# Mutating a nanobody against a four helix bundle protein

The target is a four helix bundle protein from Gemmatimonadota.

Target sequence: MLPPVAPYERLAAWRLSYRLVLGVYDATDDFPKHELYGLTSQARRAAFSVVANIAEGSAKRGGPEFRRYLDVALGSITELEVALLLARDRRYLTVESWTALERLRNHAGAVLWRLYQAISRHGHQKP

Starting nanobody, numbered sequentially along the chain: EVQLLESGGGLVQPGGSLRLSCAASGRTYIITGMGWFRQAPGKGREFVATIRWVTGKTYYGDSVKGRFTISRDNSKNTAYLQMNSLRAEDTAVYYCAALAGPRTRSTSESDFDYWGQGTQVTVSS

This is the structural model for those sequences.
Amino acid sequence: MLPPVAPYERLAAWRLSYRLVLGVYDATDDFPKHELYGLTSQARRAAFSVVANIAEGSAKRGGPEFRRYLDVALGSITELEVALLLARDRRYLTVESWTALERLRNHAGAVLWRLYQAISRHGHQKP
Amino acid sequence: EVQLLESGGGLVQPGGSLRLSCAASGRTYIITGMGWFRQAPGKGREFVATIRWVTGKTYYGDSVKGRFTISRDNSKNTAYLQMNSLRAEDTAVYYCAALAGPRTRSTSESDFDYWGQGTQVTVSS
């Protein structure tokens, strides 16, 4: 049998955000080495914050606490947007690579927002 | 765990074209890249093409550059290999492979974590 799946892995918002953080790591591997502790680190941290906050919030009791973590994740989506935009303008990302990452970030953000709204509307348990 | 299912192989005349598909299922969100290898009778597996999953960057083996194109559809978790101007030496079993984890575009079969069962491509007059 397959190993147990963590509860947050059932959330589409988490799965898209996990793909997003993997994509950010992959893309930032090509950044100049002088950015390792600069833009590379900042982009990776923002992307990780999204996926980590969704997971942590899903483990809390009650909708209001979950929503607080989702709020942080939503902010991190925007922080990542700025990091990726700067990476494009510094030419660390091609327009094509930037577009692909932005599409994924926007999709993850949209699904995250819908999760946030669903928790607000129903105020209930989530797996 | 990720499962890969190839389709699209078959018999084709020299100069012809085929399109292979590889559909991923399971924990597809861990995939960072997909690619194709091939194995002709009595030979080891040869790197054909790979694509970085999110960014779409591609890399090709020297023997197929200009003739083969790898692509993907993120919404269907599927990679495609368009094979044009086929030659007899392209005859092989074609295997889909997937990279999982934070990185690496790779041309080495030992770096790929998941494999399909293969689909036969035969180029014959």
């Amino acid at each position: 049998m397959l190993p147990p799946v963590a509860p947050y892995e059932r959330l589409a918002a988490w799965r898209l955000s996990y793909r997003l953080v993997l994509g950010v790591y992959d893309a930032t591997d090509d950044f100049p080495k002088h950015e390792l502790y600069g833009l590379t680190s900042q982009a990776r941290r923002a992307a990780f914050s999204v996926v980590a906050n969704i997971a942590e919030g899903s483990a809390k009791r009650g909708g209001p606490e979950f929503r607080r973590y989702l709020d942080v994740a939503l902010g991190s989506i925007t922080e990542l947007e700025v990091a990726l935009l700067l990476a494009r303008d510094r030419r660390y990302l091609t327009v094509e690579s930037w577009t692909a990452l932005e599409r994924l970030r926007n999709h993850a953000g949209a699904v995250l927002w819908r999760l946030y709204q669903a928790i607000s509307r129903h105020g209930h348990q989530k797996p | 765990e990720v499962q890969l299912l190839e389709s699209g192989g078959g018999l084709v005349q020299p100069g012809g074209s085929l399109r292979l598909s590889c559909a991923a299922s399971g924990r597809t969100y861990i995939i960072t890249g997909m690619g194709w290898f091939r194995q002709a009778p009595g030979k080891g597996r040869e790197f054909v093409a790979t694509i970085r999953w999110v960014t779409g960057k591609t890399y090709y083996g020297d023997s197929v550059k200009g003739r083969f194109t790898i692509s993907r559809d993120n919404s269907k978790n599927t990679a495609y290999l368009q094979m044009n101007s086929l030659r007899a030496e392209d005859t092989a079993v074609y295997y889909c492979a997937a990279l999982a984890g934070p990185r690496t575009r790779s041309t080495s079969e030992s770096d790929f974590d998941y494999w399909g069962q293969g689909t036969q491509v035969t180029v014959s007059s």

All structures and binding effects here are computed predictions, untested by experiment.

## Y29→A and G101→P

Are Y29→A and G101→P predicted to make this nanobody a better binder?

Result: No, a far worse one. In the binder's CDR1 loop, Y29 hydrogen-bonds to target E9 and lies against W14 and R15. Alanine lacks both ring and hydroxyl, while proline restricts the CDR3 backbone where G101 grazes target L22. Either could matter, but the variant cannot be placed reliably on the target. The starting sequence remains the working design.

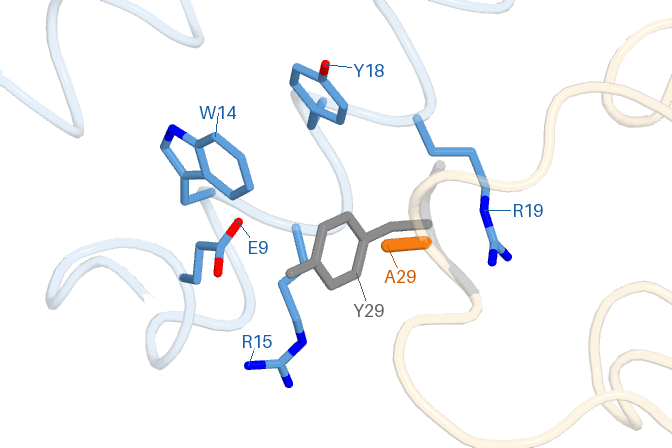
Y29→A near target E9, W14 and R15, with the old side chain gray, the new one orange and target residues blue. Dashes in these pictures mark polar contacts in a single prediction; some don't hold up in repeat predictions, and the text doesn't count them.

## P102→L

Is P102→L expected to enhance or reduce affinity?

Result: It is expected to enhance it. Neither side chain holds a steady target contact at this CDR3 position. Nearby, binder R105 gains a salt bridge to target D26 and a hydrogen bond to its backbone, while binder R52 stops resting against it. Removing proline may let the loop settle differently. L102 joins the working design.

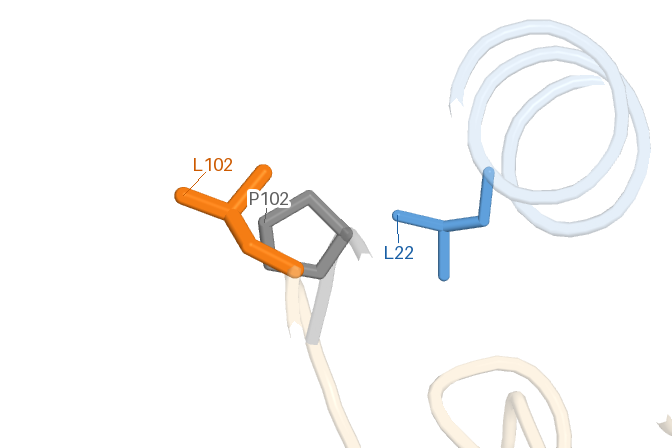
P102→L beside target L22.

## R52→M and T104→R

Are R52→M and T104→R predicted to be favorable or unfavorable for binding?

Result: Favorable. In CDR2, position 52 trades a salt bridge with target D30 for methionine packing against D26. In CDR3, position 104 leaves target D26 and forms a salt bridge with D29. Binder K57 now pairs with target D30, so this acidic patch still has positive partners, which may help. Binder L102 also replaces T32 against target L22. Both mutations are kept.

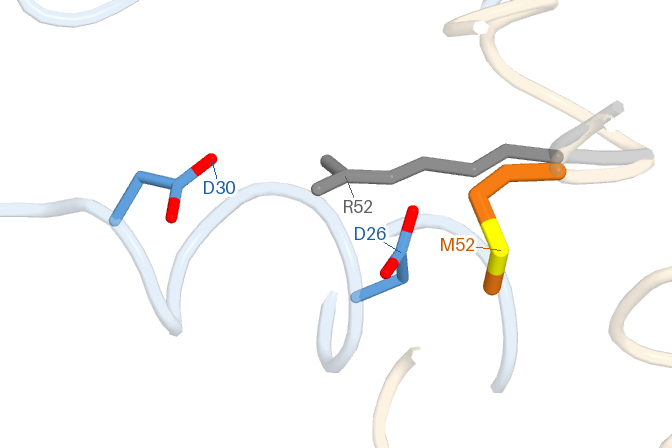
R52→M with target D26 and D30.

## Y29→T and I30→V

How does modeled binding shift, if at all, with Y29→T and I30→V?

Result: It shifts sharply downward. Threonine loses the tyrosine's contacts with target E9, W14 and R15 and leans on Y18 instead. Valine only brushes target Y18, where isoleucine sits snugly. The salt bridge from binder R104 to target D29 also disappears. The smaller CDR1 side chains probably cover this surface too poorly, and neither is kept.

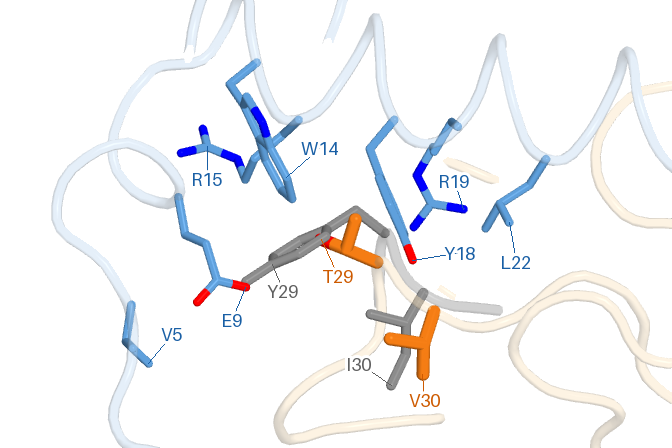
Y29→T and I30→V with target E9, W14, R15 and Y18.

## Y29→R, T55→S, K57→R and R105→K

Do Y29→R, T55→S, K57→R and R105→K make a better binder in the model?

Result: No, a much worse one. No dependable bound arrangement emerges. Three swaps are conservative, at binder T55 against target S97 and at binder K57 and R105, both paired with target D30. Y29→R is the likeliest suspect, since it replaces a ring with a positive charge beside target R15, but its effect is not isolated. The working design stands.

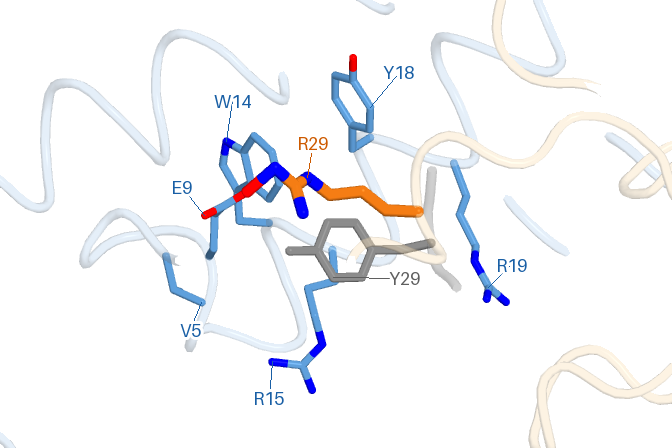
Y29→R among target E9, W14, R15 and R19.

## I31→L

Is I31→L expected to raise or lower affinity?

Result: It is expected to do neither. Both isomers merely skim target L22 from CDR1, so their branching probably matters little. Binder V54 and T55 lose contact with target L101 and S97 respectively, at no evident cost. I31 stays.

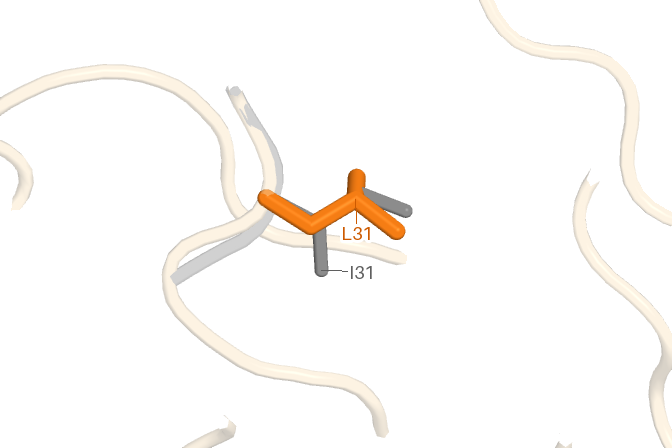
I31→L, with no target residue near enough to draw.

## Y29→F, T32→S, L102→P and R105→P

Do Y29→F, T32→S, L102→P and R105→P look favorable or unfavorable for predicted binding?

Result: Favorable. Phenylalanine gives up the hydrogen bond to target E9 but nestles against E9, W14, R15 and now Y18, suggesting that the ring matters more than the hydroxyl. In the same loop, S32 sits more closely against target L22 than threonine does.

Back at position 102, proline keeps leucine's contacts with target L22 and Y25, while P105 gives up a salt bridge to target D30. Binder T55 gains packing against target D26 and A27, and binder K57 hydrogen-bonds to the backbone of that aspartate. All four mutations carry forward, and their contributions cannot be separated.

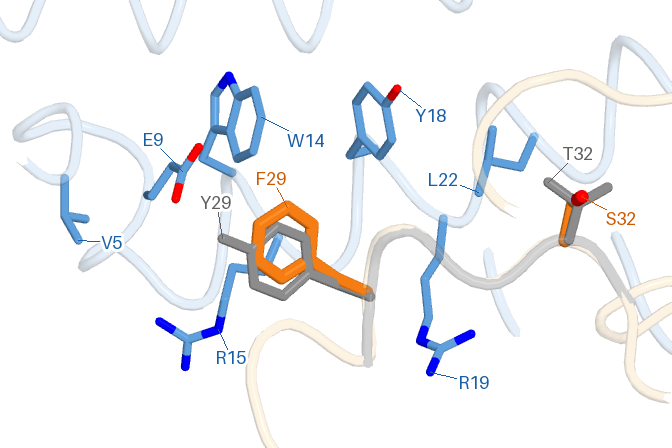
Y29→F and T32→S with target E9, W14, R15, Y18 and L22.

## I31→L alongside F29 and S32

How does computed binding shift with I31→L in this altered CDR1?

Result: It stays about the same. Leucine, like isoleucine, makes only glancing contact with target L22, again suggesting a peripheral position. The working design keeps I31.

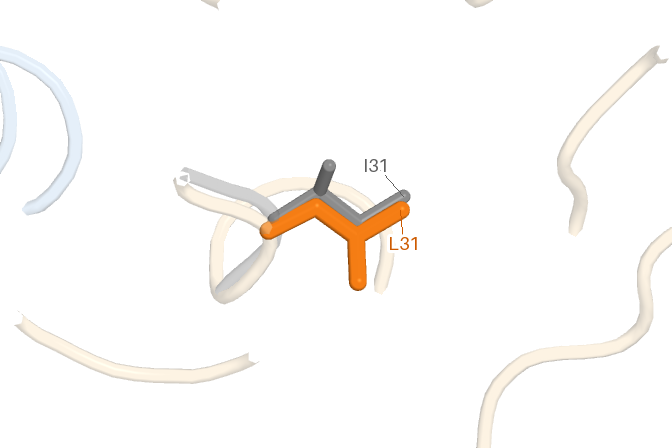
I31→L, with no target residue within drawing range.

## S108→K

Is S108→K predicted to make a better binder?

Result: No, it is essentially no different. Neither residue engages the target steadily from this part of CDR3. Extra positive charge seems to offer little without an acidic partner, and S108 stays.

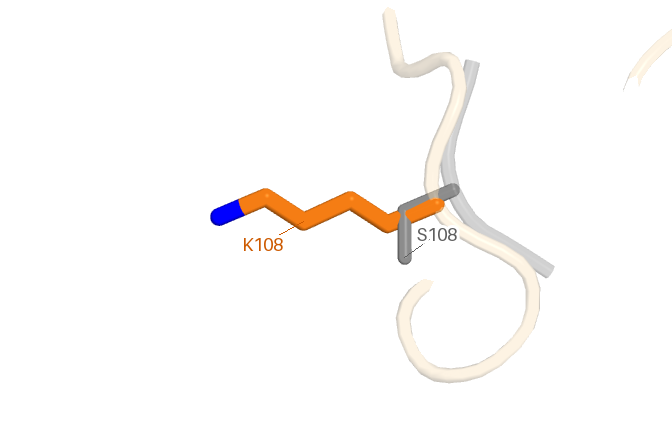
S108→K, with no target residue close enough to show.

## F29→I, I30→T, S32→A and V54→P

Are F29→I, I30→T, S32→A and V54→P expected to enhance or reduce affinity?

Result: They are expected to reduce it greatly. The binder loses its ring at 29, becomes more polar opposite target Y18 and drops a hydroxyl beside target L22. Proline may also distort CDR2 where V54 fits against target G23, L101 and L104. The modeled complex is too uncertain to show new contacts, and the variant is set aside.

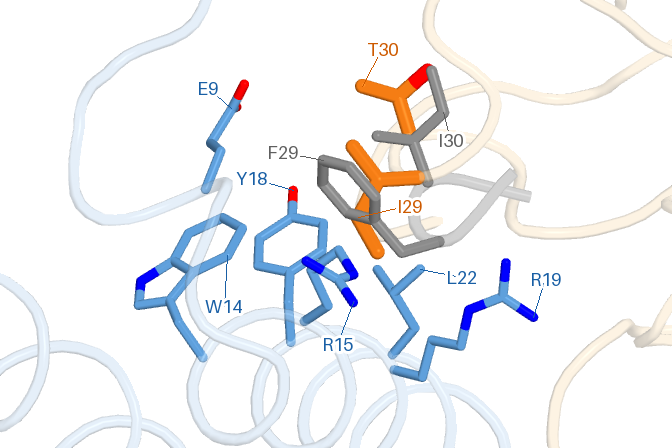
F29→I and I30→T with target W14, R15, Y18 and L22.

## F29→H, T55→V, P102→G and R104→S

Are F29→H, T55→V, P102→G and R104→S favorable or unfavorable for modeled binding?

Result: Unfavorable. Histidine keeps a ring against target W14, R15 and Y18 and hydrogen-bonds to E9. Valine, however, cannot make threonine's hydrogen bond to target D26, and glycine abandons target L22 and Y25. Binder S104 hydrogen-bonds to target D26 instead of reaching D29, while binder K57 loses its hold on target D26. These losses plausibly outweigh the new bonds, and nothing is kept.

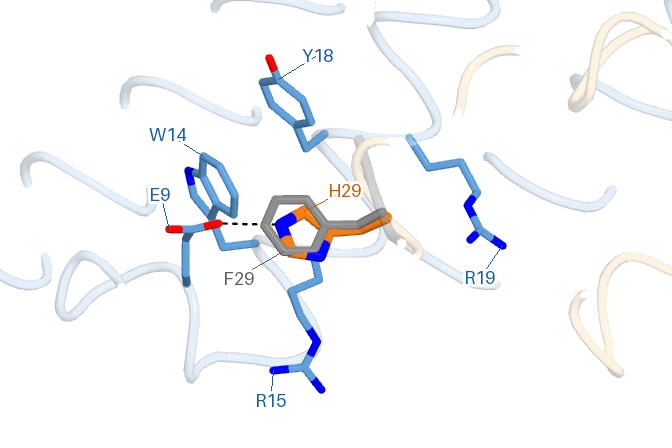
F29→H with target E9, W14, R15 and Y18.

## R27→M, F29→D, S32→R and V54→G

Which way, if any, does predicted binding move with R27→M, F29→D, S32→R and V54→G?

Result: Steeply downward. There is no trustworthy placement, so any explanation rests on chemistry. Methionine cannot keep the CDR1 salt bridge from R27 to target E9, and aspartate puts a like charge near that glutamate. Arginine may crowd target L22, while glycine removes the side chain facing target G23, L101 and L104. The working design is unchanged.

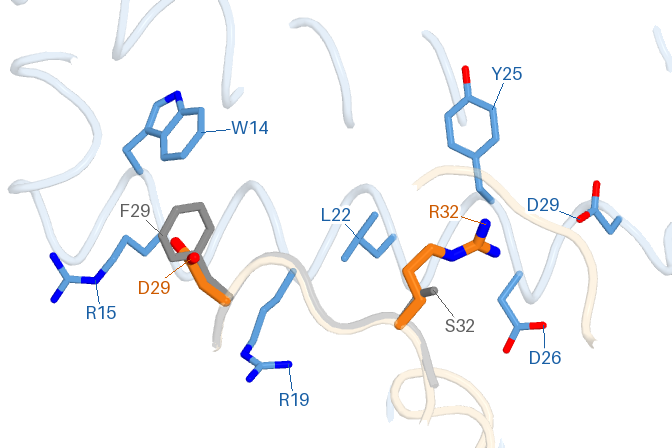
F29→D and S32→R, laid onto the earlier design's pose, with target W14, R15, L22 and D26.

## T55→S and P102→L

Do T55→S and P102→L give a better predicted binder?

Result: No, a worse one. Serine preserves the hydrogen bond to target D26 but loses threonine's packing against D26, A27 and S97. Leucine covers target L22 and Y25 as proline does, though binder S32 slips off target L22. Since P102→L helps alone in an earlier background, the missing threonine methyl is a plausible but unproven cause. Neither mutation is kept.

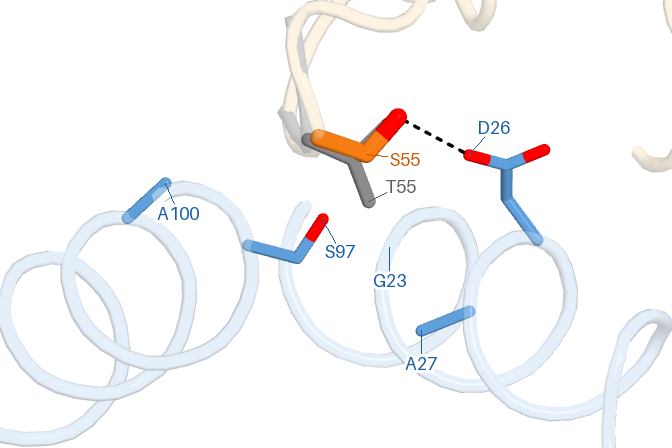
T55→S with target D26, A27 and S97.

## I30→V, T55→D, P102→N and P105→I

Are I30→V, T55→D, P102→N and P105→I expected to strengthen or weaken binding?

Result: They are expected to weaken it substantially. Valine again loosens contact with target Y18, and asparagine leaves target L22 and Y25. Binder D55 retains only target S97, perhaps repelled by target D26, which also loses its bonds to binder K57. Position 105 has no lasting contact either way. All four are dropped.

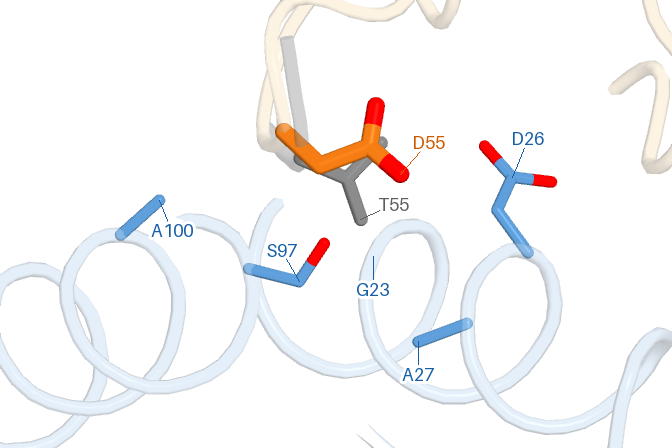
T55→D near target D26, A27 and S97.

## W53→L, R104→K and E109→P

Are W53→L, R104→K and E109→P predicted to be favorable or unfavorable?

Result: Favorable. Yet leucine in CDR2 only grazes target R19, as tryptophan does, lysine rests on target D29 like arginine, and CDR3 position 109 still has no steady partner. Binder F29 and K57 gain packing against target R19 and D26 respectively, while binder T28 and N77 lose hydrogen bonds to target R19. These contacts do not clearly explain the gain. All three mutations enter the working design.

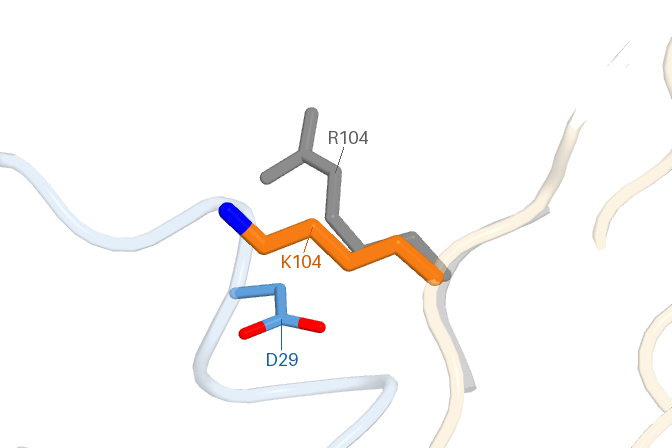
R104→K beside target D29.

## F29→Y, I31→L, K57→R and P102→R

How does computed binding shift, if at all, with F29→Y, I31→L, K57→R and P102→R?

Result: It falls a long way. Tyrosine regains the hydrogen bond to target E9 but loses Y18 and R19, while binder L31 stays peripheral. Binder R57 keeps the salt bridges to target D26 and D30 without lysine's packing. Binder R102 retains target Y25, but both it and binder S32 lose target L22. Poorer packing may be responsible, and the variant is not kept.

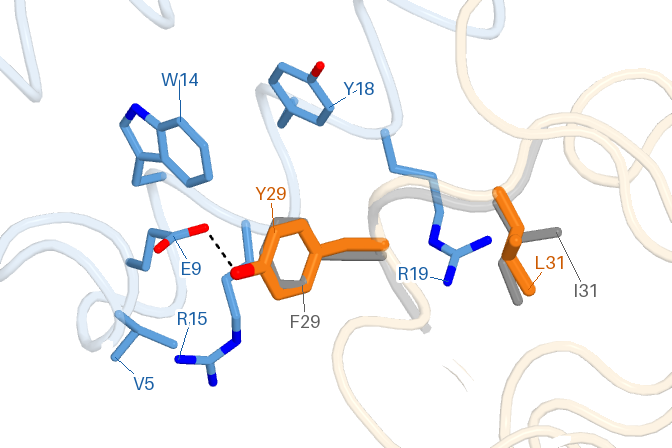
F29→Y and I31→L with target E9, W14, Y18 and R19.

## The final design

The best design carries Y29→F, T32→S, R52→M, W53→L, T104→K, R105→P and E109→P, with position 102 back at proline. Its interface is confidently modeled, and it is predicted to bind far better than the start.

Final sequence: EVQLLESGGGLVQPGGSLRLSCAASGRTFIISGMGWFRQAPGKGREFVATIMLVTGKTYYGDSVKGRFTISRDNSKNTAYLQMNSLRAEDTAVYYCAALAGPRKPSTSPSDFDYWGQGTQVTVSS

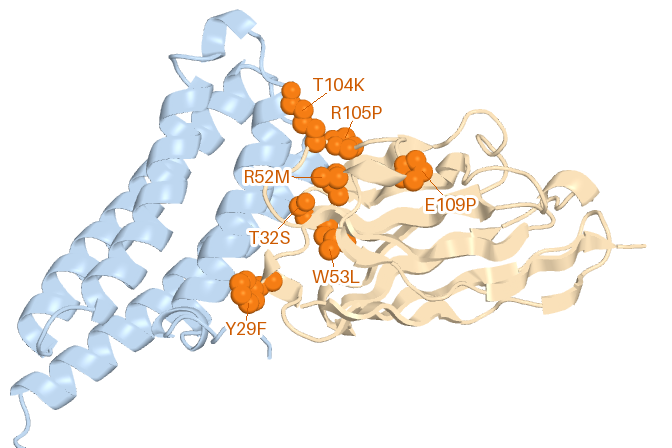
The final complex, with the target pale blue, the binder pale orange and side chains that differ from the start as orange spheres.

## What this target wants

Most mutations come in groups, so individual preferences are inferences. In CDR1, the predictions favor phenylalanine at 29 against target E9, W14, R15, Y18 and R19. It is flanked by arginine at 27 for target E9, isoleucine at 30 for target Y18 and a small residue at 32 for target L22. They also favor nonpolar side chains at binder 54, facing target G23 and L104, and binder 102, facing target L22 and Y25.

At the target's acidic D26, D29 and D30, the favored binder combines packing from M52, a hydroxyl and methyl from T55, and long positive side chains at 57 and 104. The predictions argue against losing the ring at 29, shrinking 30 or 54, placing an acid at 55 or making 102 polar. A new hydrogen bond appears to be a poor trade when it costs close packing.